Interviewer: The target is a PepSY-like beta-lactamase-inhibitor protein from Prolixibacteraceae, and the sequence may cover only one domain of it: MKPKILIILTVILTIGSQCANGQEIFDTIRKYRVERIKKENPKSFDSEAKETINSGISELEKVFSIIKKKYKTDFTVIDSLFIISGYDLETGFSNGRIWDKKGNEFRFERKFELKNFKIENETLSVEKVTPKYLSRAEFPILQDFDPLIELIEKKDTSEIFKLQSENATLSGWSYNVSIITHYNGKYKIFEFPLSSFWIK
The binder is an 85-residue miniprotein, and its starting sequence is: MDHKDVVVALIRQYKFELRSRNYSPGGKPLSPEVVERAEEILSSARKKLKKGDPDPESIEQELAPLSNNPKLEAIAGRLIERLGE

Designer: Every structure and binding effect we discuss is computed; plausible as they may be, none has been measured.

Interviewer: Say we engineer A9I, L10Y and R19E into the binder's first helix. Gain, loss, or no real change in binding?

Designer: A predicted loss, so the starting design remains the template. Neither it nor the variant settles into a trustworthy pose, so there are no contacts to explain the result, and the three swaps can't be separated.

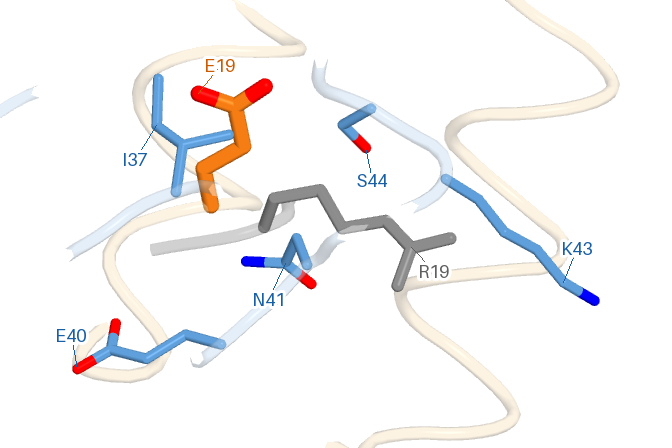
Close-up of R19E, with the old side chain in gray, the new one in orange and the target's Ile37, Glu40, Asn41, Lys43 and Ser44 in blue. Dashes in these pictures mark polar contacts in a single prediction; a bond that most other predictions lack is treated as absent in the text.

Interviewer: Back to the starting sequence, then. Does binding rise after R19L alone?

Designer: Yes, the prediction is that it rises, and by a large margin. R19L goes into the template. The arginine had no reliable pose, but Leu19 now nestles against the target's Ile37, Asn41 and Ser44. An uncharged, oily side chain probably suits Ile37 better than a charged one.

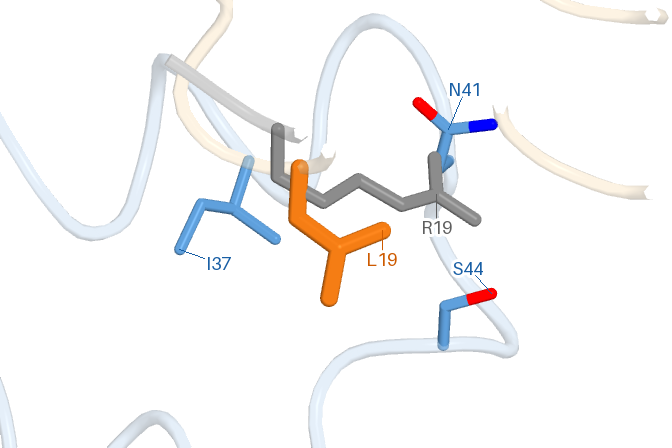
Close-up of R19L, the old binder laid onto the new pose, with the target's Ile37, Asn41 and Ser44.

Interviewer: Does K50H, on helix 2, together with R82M, on helix 4, give better affinity than the template has?

Designer: No, poorer predicted affinity, and the template stands. At position 50 little changes: lysine and histidine both rest on the target's Phe117. At 82, arginine lies against the target's Glu90 and forms a salt bridge with it, whereas methionine hardly meets it. Losing that charge pairing is a likely cause, though Gln13 and Glu17 also lose their contacts with the target's Tyr87, and the swaps weren't separated.

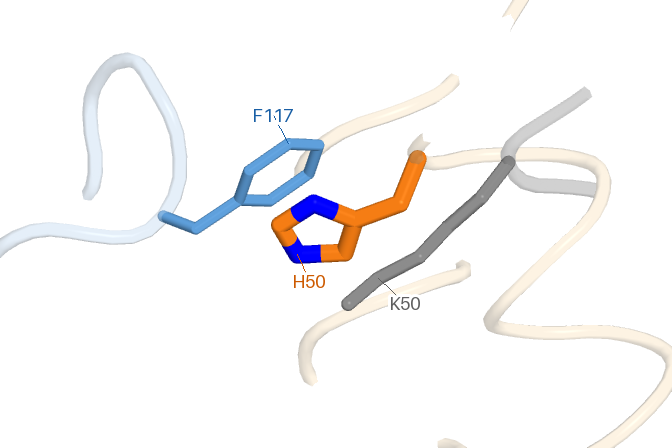
Close-up of K50H, with the target's Phe117.

Interviewer: What does L19F do to how well the binder recognises the target?

Designer: Recognition suffers badly, according to the model, so Leu19 stays. Phenylalanine keeps the target's Asn41 and Ser44 but loses Ile37. The whole pose shifts, and the binder's Arg21 gives up its salt bridge with the target's Glu40. Perhaps the larger ring is simply too bulky here.

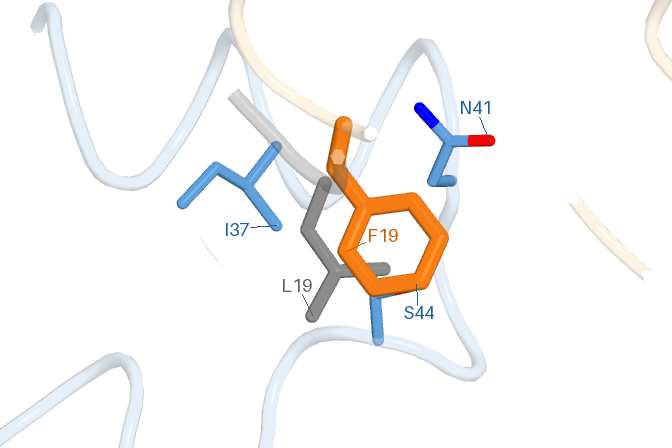
Close-up of L19F, with the target's Ile37, Asn41 and Ser44.

Interviewer: Three more on helix 1: K15H, E17F and S20D. Would you expect them to help the binder engage the target?

Designer: No, the trio is expected to hinder engagement, and the template is unchanged. Lys15 has salt bridges with the target's Asp46 and Glu48; His15 makes only faint contact there. Glu17 hydrogen-bonds to the target's Tyr87 and lies against it and Ser174; Phe17 keeps the packing alone. Position 20 keeps its backbone hydrogen bond to the target's Arg36, and aspartate adds a salt bridge to that arginine. That extra pairing doesn't rescue the set, perhaps because histidine, mostly neutral, is a weaker partner for the two acids.

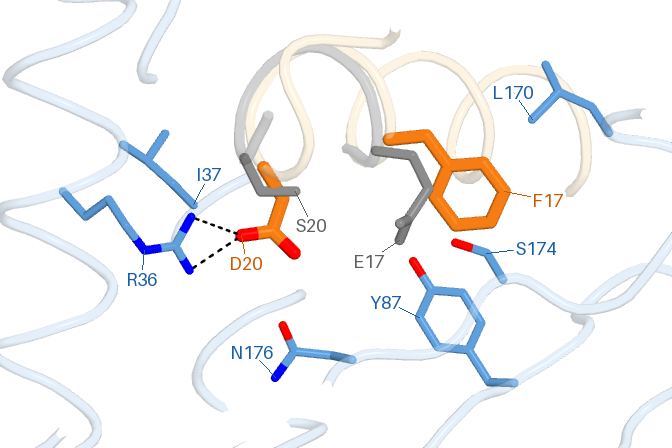
Close-up of E17F and S20D, with the target's Arg36, Ile37, Tyr87, Leu170, Ser174 and Asn176.

Interviewer: Will L10V, Y23Q and V35I let the binder engage the target more strongly?

Designer: No, much less strongly by prediction, and none is kept. Position 10 still touches the target's Glu90, and position 35, on helix 2, stays on the fringe of Asn41. The clear change is in the loop at 23: tyrosine sits on the target's Leu170, while glutamine turns to Glu40 and hydrogen-bonds there. The pose moves, and Arg21 loses its salt bridge with Glu40. Trading an aromatic contact for a polar one may contribute, but the swaps came together.

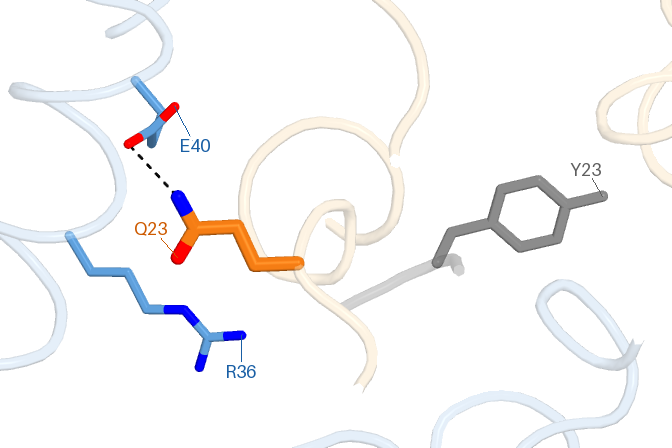
Close-up of Y23Q, the old binder laid onto the new pose, with the target's Arg36 and Glu40.

Interviewer: Say we engineer in R21E, at the end of helix 1, and A74I, on helix 4. Gain, loss, or no real change?

Designer: Loss, by prediction; the template holds. Arg21 pairs with the target's Glu40, and glutamate puts a second negative charge beside it, so repulsion is the likeliest problem. Ile74 keeps alanine's contact with the target's Leu170 and adds Ser171, which evidently isn't enough to compensate.

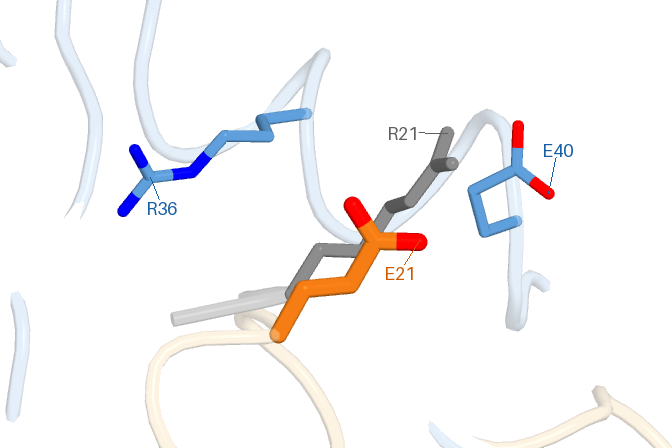
Close-up of R21E, with the target's Arg36 and Glu40.

Interviewer: Now L10K with R82E. Does binding rise?

Designer: No, it is predicted to fall, and the template keeps Leu10 and Arg82. Both positions face the target's Glu90. Lys10 gains a salt bridge with it, but Glu82 replaces an attraction with a like charge, and the binder's Arg78 loses its own salt bridge to Glu90. Repulsion at 82 may outweigh the new pairing at 10.

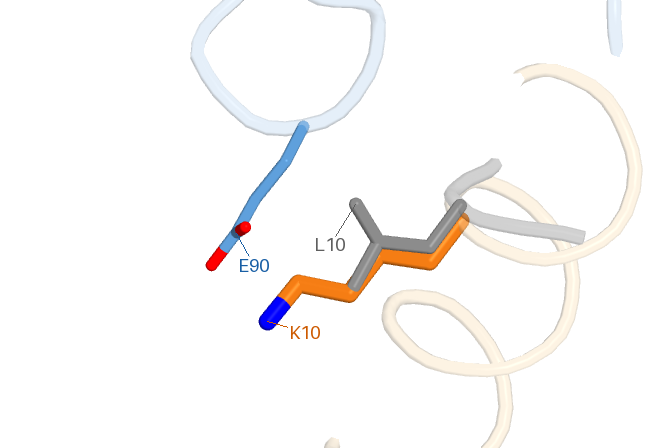
Close-up of L10K, with the target's Glu90.

Interviewer: Does R82Y, on its own, give better affinity than the template has?

Designer: No, poorer affinity in the prediction, so Arg82 stays. Tyrosine still lies against the target's Glu90 and hydrogen-bonds to it, but the salt bridge is gone. With no other swap involved, this suggests that a positive charge matters here. Leu19 also loses the target's Ile37.

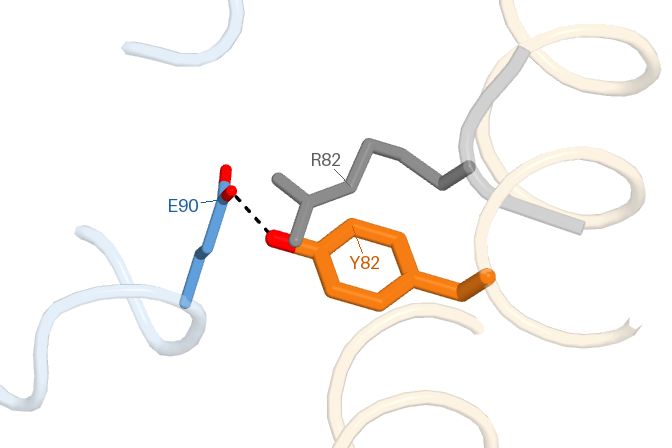
Close-up of R82Y, with the target's Glu90.

Interviewer: And the effect of L19Y on recognition?

Designer: Recognition suffers severely, as modelled, and Leu19 is retained. The template's leucine touches the target's Ile37, Asn41 and Ser44; the tyrosine variant has no dependable pose, so its contacts can't be read. As with phenylalanine, a large aromatic side chain may be too big for the spot.

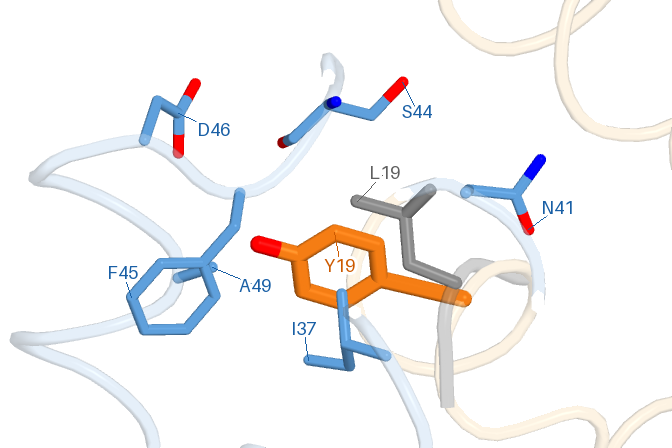
Close-up of L19Y, the variant laid onto the earlier design's pose, with the target's Ile37, Asn41, Ser44, Phe45, Asp46 and Ala49.

Interviewer: Would you expect F16M, on helix 1, and P32S, at helix 2, to help the binder engage the target?

Designer: Yes, the pair is expected to help, and both swaps join the template. The contacts don't plainly say why. Phe16 covers the target's Ile37, Ala49, Thr52 and Ile53; Met16 keeps only Ala49 and Thr52. Pro32 gives up a backbone hydrogen bond to the target's Asn41, and Ser32 just grazes Glu40. Elsewhere, hydrogen bonds appear from the binder's Asp5, Leu19 and Asn22, which may make up for the losses.

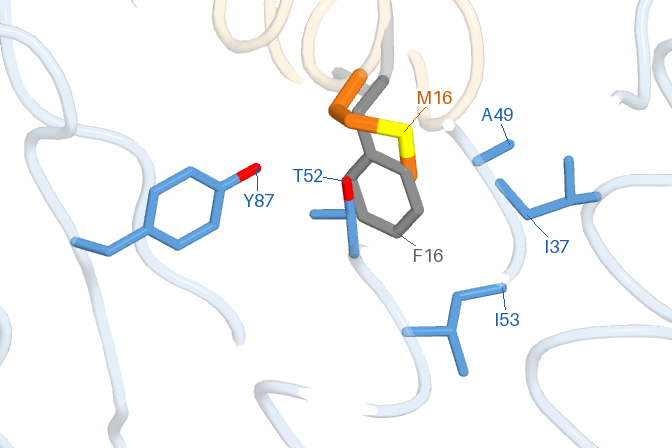
Close-up of F16M, with the target's Ile37, Ala49, Thr52, Ile53 and Tyr87.

Interviewer: On that updated template, will R12I, N22K and E62D let the binder engage the target more strongly?

Designer: No, less strongly by prediction, so all three are dropped. Arg12 reaches the target's Glu48, Glu51, Thr52 and Leu89, including a salt bridge with Glu51; Ile12 keeps only Glu48. Asn22 leaves the target's Ser174, Tyr175 and Pro193, while Lys22 pairs with Glu40 instead. Position 62 has no steady contact either way. Losing the charge at 12, in an acidic neighborhood, is a reasonable suspect.

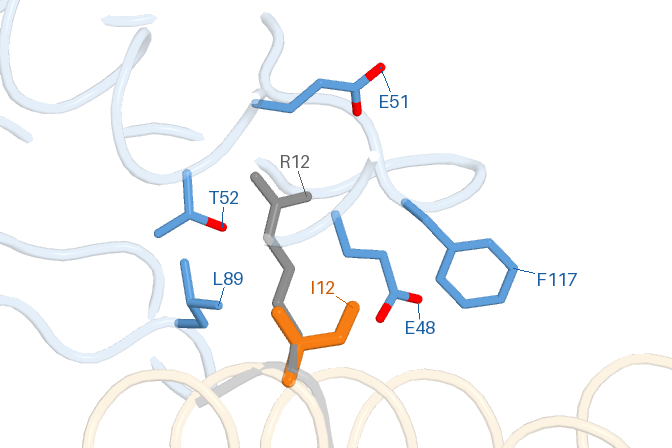
Close-up of R12I, with the target's Glu48, Glu51, Thr52, Leu89 and Phe117.

Interviewer: Say we engineer in D5Y, Y14T and M16S, all on helix 1. Gain, loss, or no real change?

Designer: A large predicted loss, and the template stays put. In it, Asp5 sits on the target's Lys115 and hydrogen-bonds to the backbone of Asn116 and Phe117, Tyr14 covers Leu170, and Met16 meets Ala49 and Thr52. The variant has no pose firm enough to show what replaces these. Tyrosine lacks aspartate's charge, and threonine and serine offer less surface, but blame can't be divided among them.

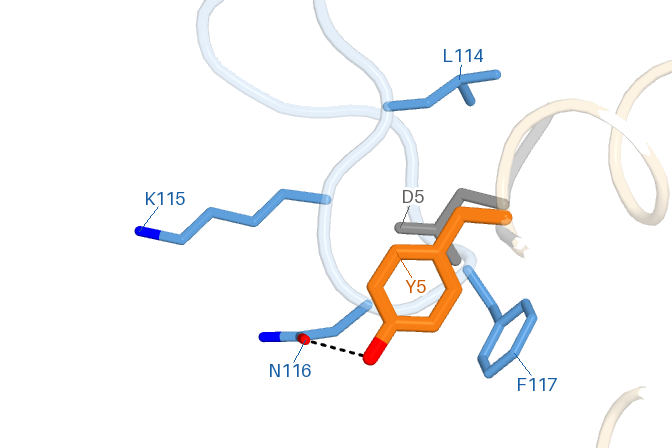
Close-up of D5Y, with the target's Leu114, Lys115, Asn116 and Phe117.

Interviewer: Does binding rise after Y23G and K28H, in the loop, plus E36D, on helix 2?

Designer: Yes, it is predicted to rise, and all three enter the template. Tyr23 leaves the target's Leu170, with Gly23 only skimming Glu40, but His28 takes over Leu170, where Lys28 had no steady contact. Asp36 keeps glutamate's contact with the target's Lys43 and adds a hydrogen bond to Ser44. The pose shifts, and Glu17 gains Leu170 and the backbone of Gly172. A possible reason is that histidine's ring suits Leu170 better than lysine's charge, though no single swap earns the credit.

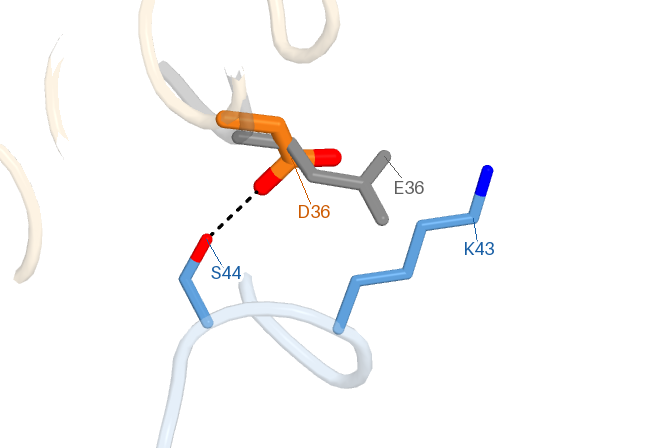
Close-up of E36D, with the target's Lys43 and Ser44.

Interviewer: Does E39V, on helix 2, with P56I, on helix 3, give better affinity than this newer template has?

Designer: No, about equal predicted affinity, so the template is left alone. Glu39 touches the target's Ser44 but sits near the like-charged Asp46. Valine keeps Ser44 and removes that clash of charges. Position 56 meets nothing steadily before or after. Any relief may be offset elsewhere, since Glu17 loses its hydrogen bond to Gly172.

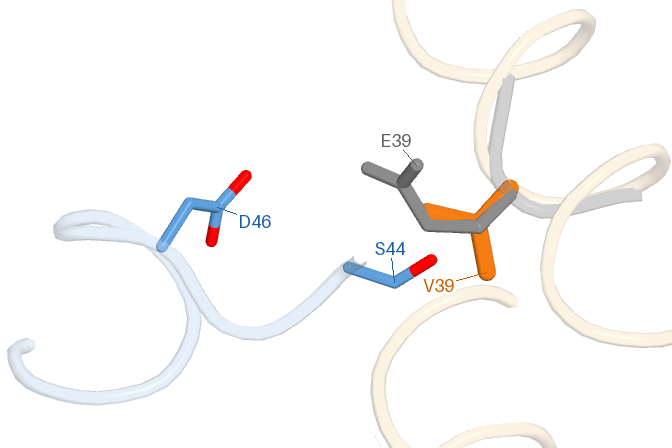
Close-up of E39V, with the target's Ser44 and Asp46.

Interviewer: How do D5E and S20T affect recognition?

Designer: Recognition looks essentially the same in the model, and neither swap is adopted. Glu5 keeps the target's Lys115 and Phe117 and the hydrogen bond to Asn116's backbone, but not the one to Phe117's. Thr20 retains the backbone hydrogen bond to Arg36. Both swaps preserve the chemistry, which probably explains the small effect.

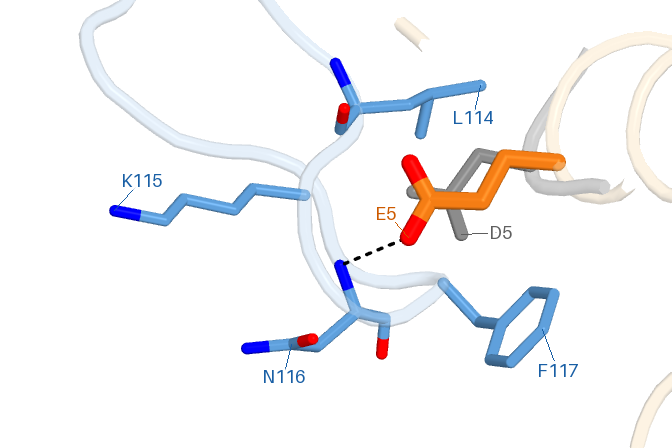
Close-up of D5E, with the target's Leu114, Lys115, Asn116 and Phe117.

Interviewer: Would you expect S24N, in the loop after helix 1, to help?

Designer: No, it is expected to hinder engagement strongly, so Ser24 stays. Serine rests on the target's Pro193; asparagine moves to Phe161. Ser20 loses its backbone hydrogen bond to Arg36, Glu17 its bond to Gly172's backbone, and Pro25 its contact with Phe190. The bulkier side chain may disturb how this loop sits.

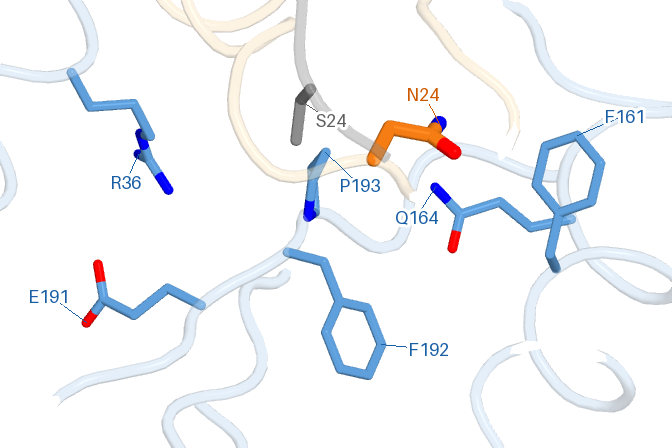
Close-up of S24N, with the target's Arg36, Phe161, Gln164, Glu191, Phe192 and Pro193.

Interviewer: So which design finishes as the overall best?

Designer: The template carrying R19L, F16M, P32S, Y23G, K28H and E36D. It is predicted to bind far better than the start, with a confidently modelled interface. Its sequence is: MDHKDVVVALIRQYKMELLSRNGSPGGHPLSSEVVDRAEEILSSARKKLKKGDPDPESIEQELAPLSNNPKLEAIAGRLIERLGE

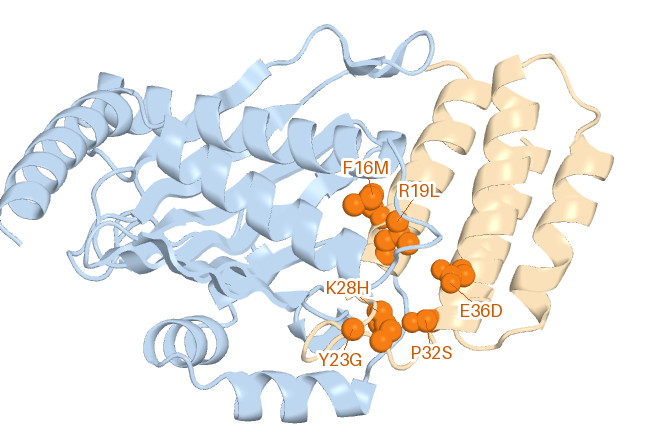
The whole final complex, with the target in pale blue, the binder in pale orange and the side chains that differ from the start as orange spheres.

Interviewer: What does this target want from a binder?

Designer: The predictions favor a first helix that does most of the work, supported by the loop after it and a few residues on helices 2 and 4. Position 19 wants leucine: arginine, phenylalanine and tyrosine each fare much worse in direct comparisons, so avoid both charge and aromatic bulk there.

The target's surface is rich in acids, and positive side chains suit them. Arg82 beside Glu90 has the best support, since even tyrosine, tested alone, falls short. Lys15 near Asp46 and Glu48, and Arg12 near Glu48, look valuable too, but their replacements were tried only in company. The same caution applies to Arg21, where glutamate faced Glu40.

An acid belongs where the target offers Lys115 or Lys43. At position 5, aspartate and glutamate appear interchangeable; at 36, aspartate arrived within a favorable set. Position 16 seems to accept methionine, with serine doubtful. In the loop, keep Ser24 small, and consider histidine at 28 to cover Leu170. Above all, avoid placing negative charge against Glu90 or Glu40, and don't count on one new contact to make up for a disturbed pose.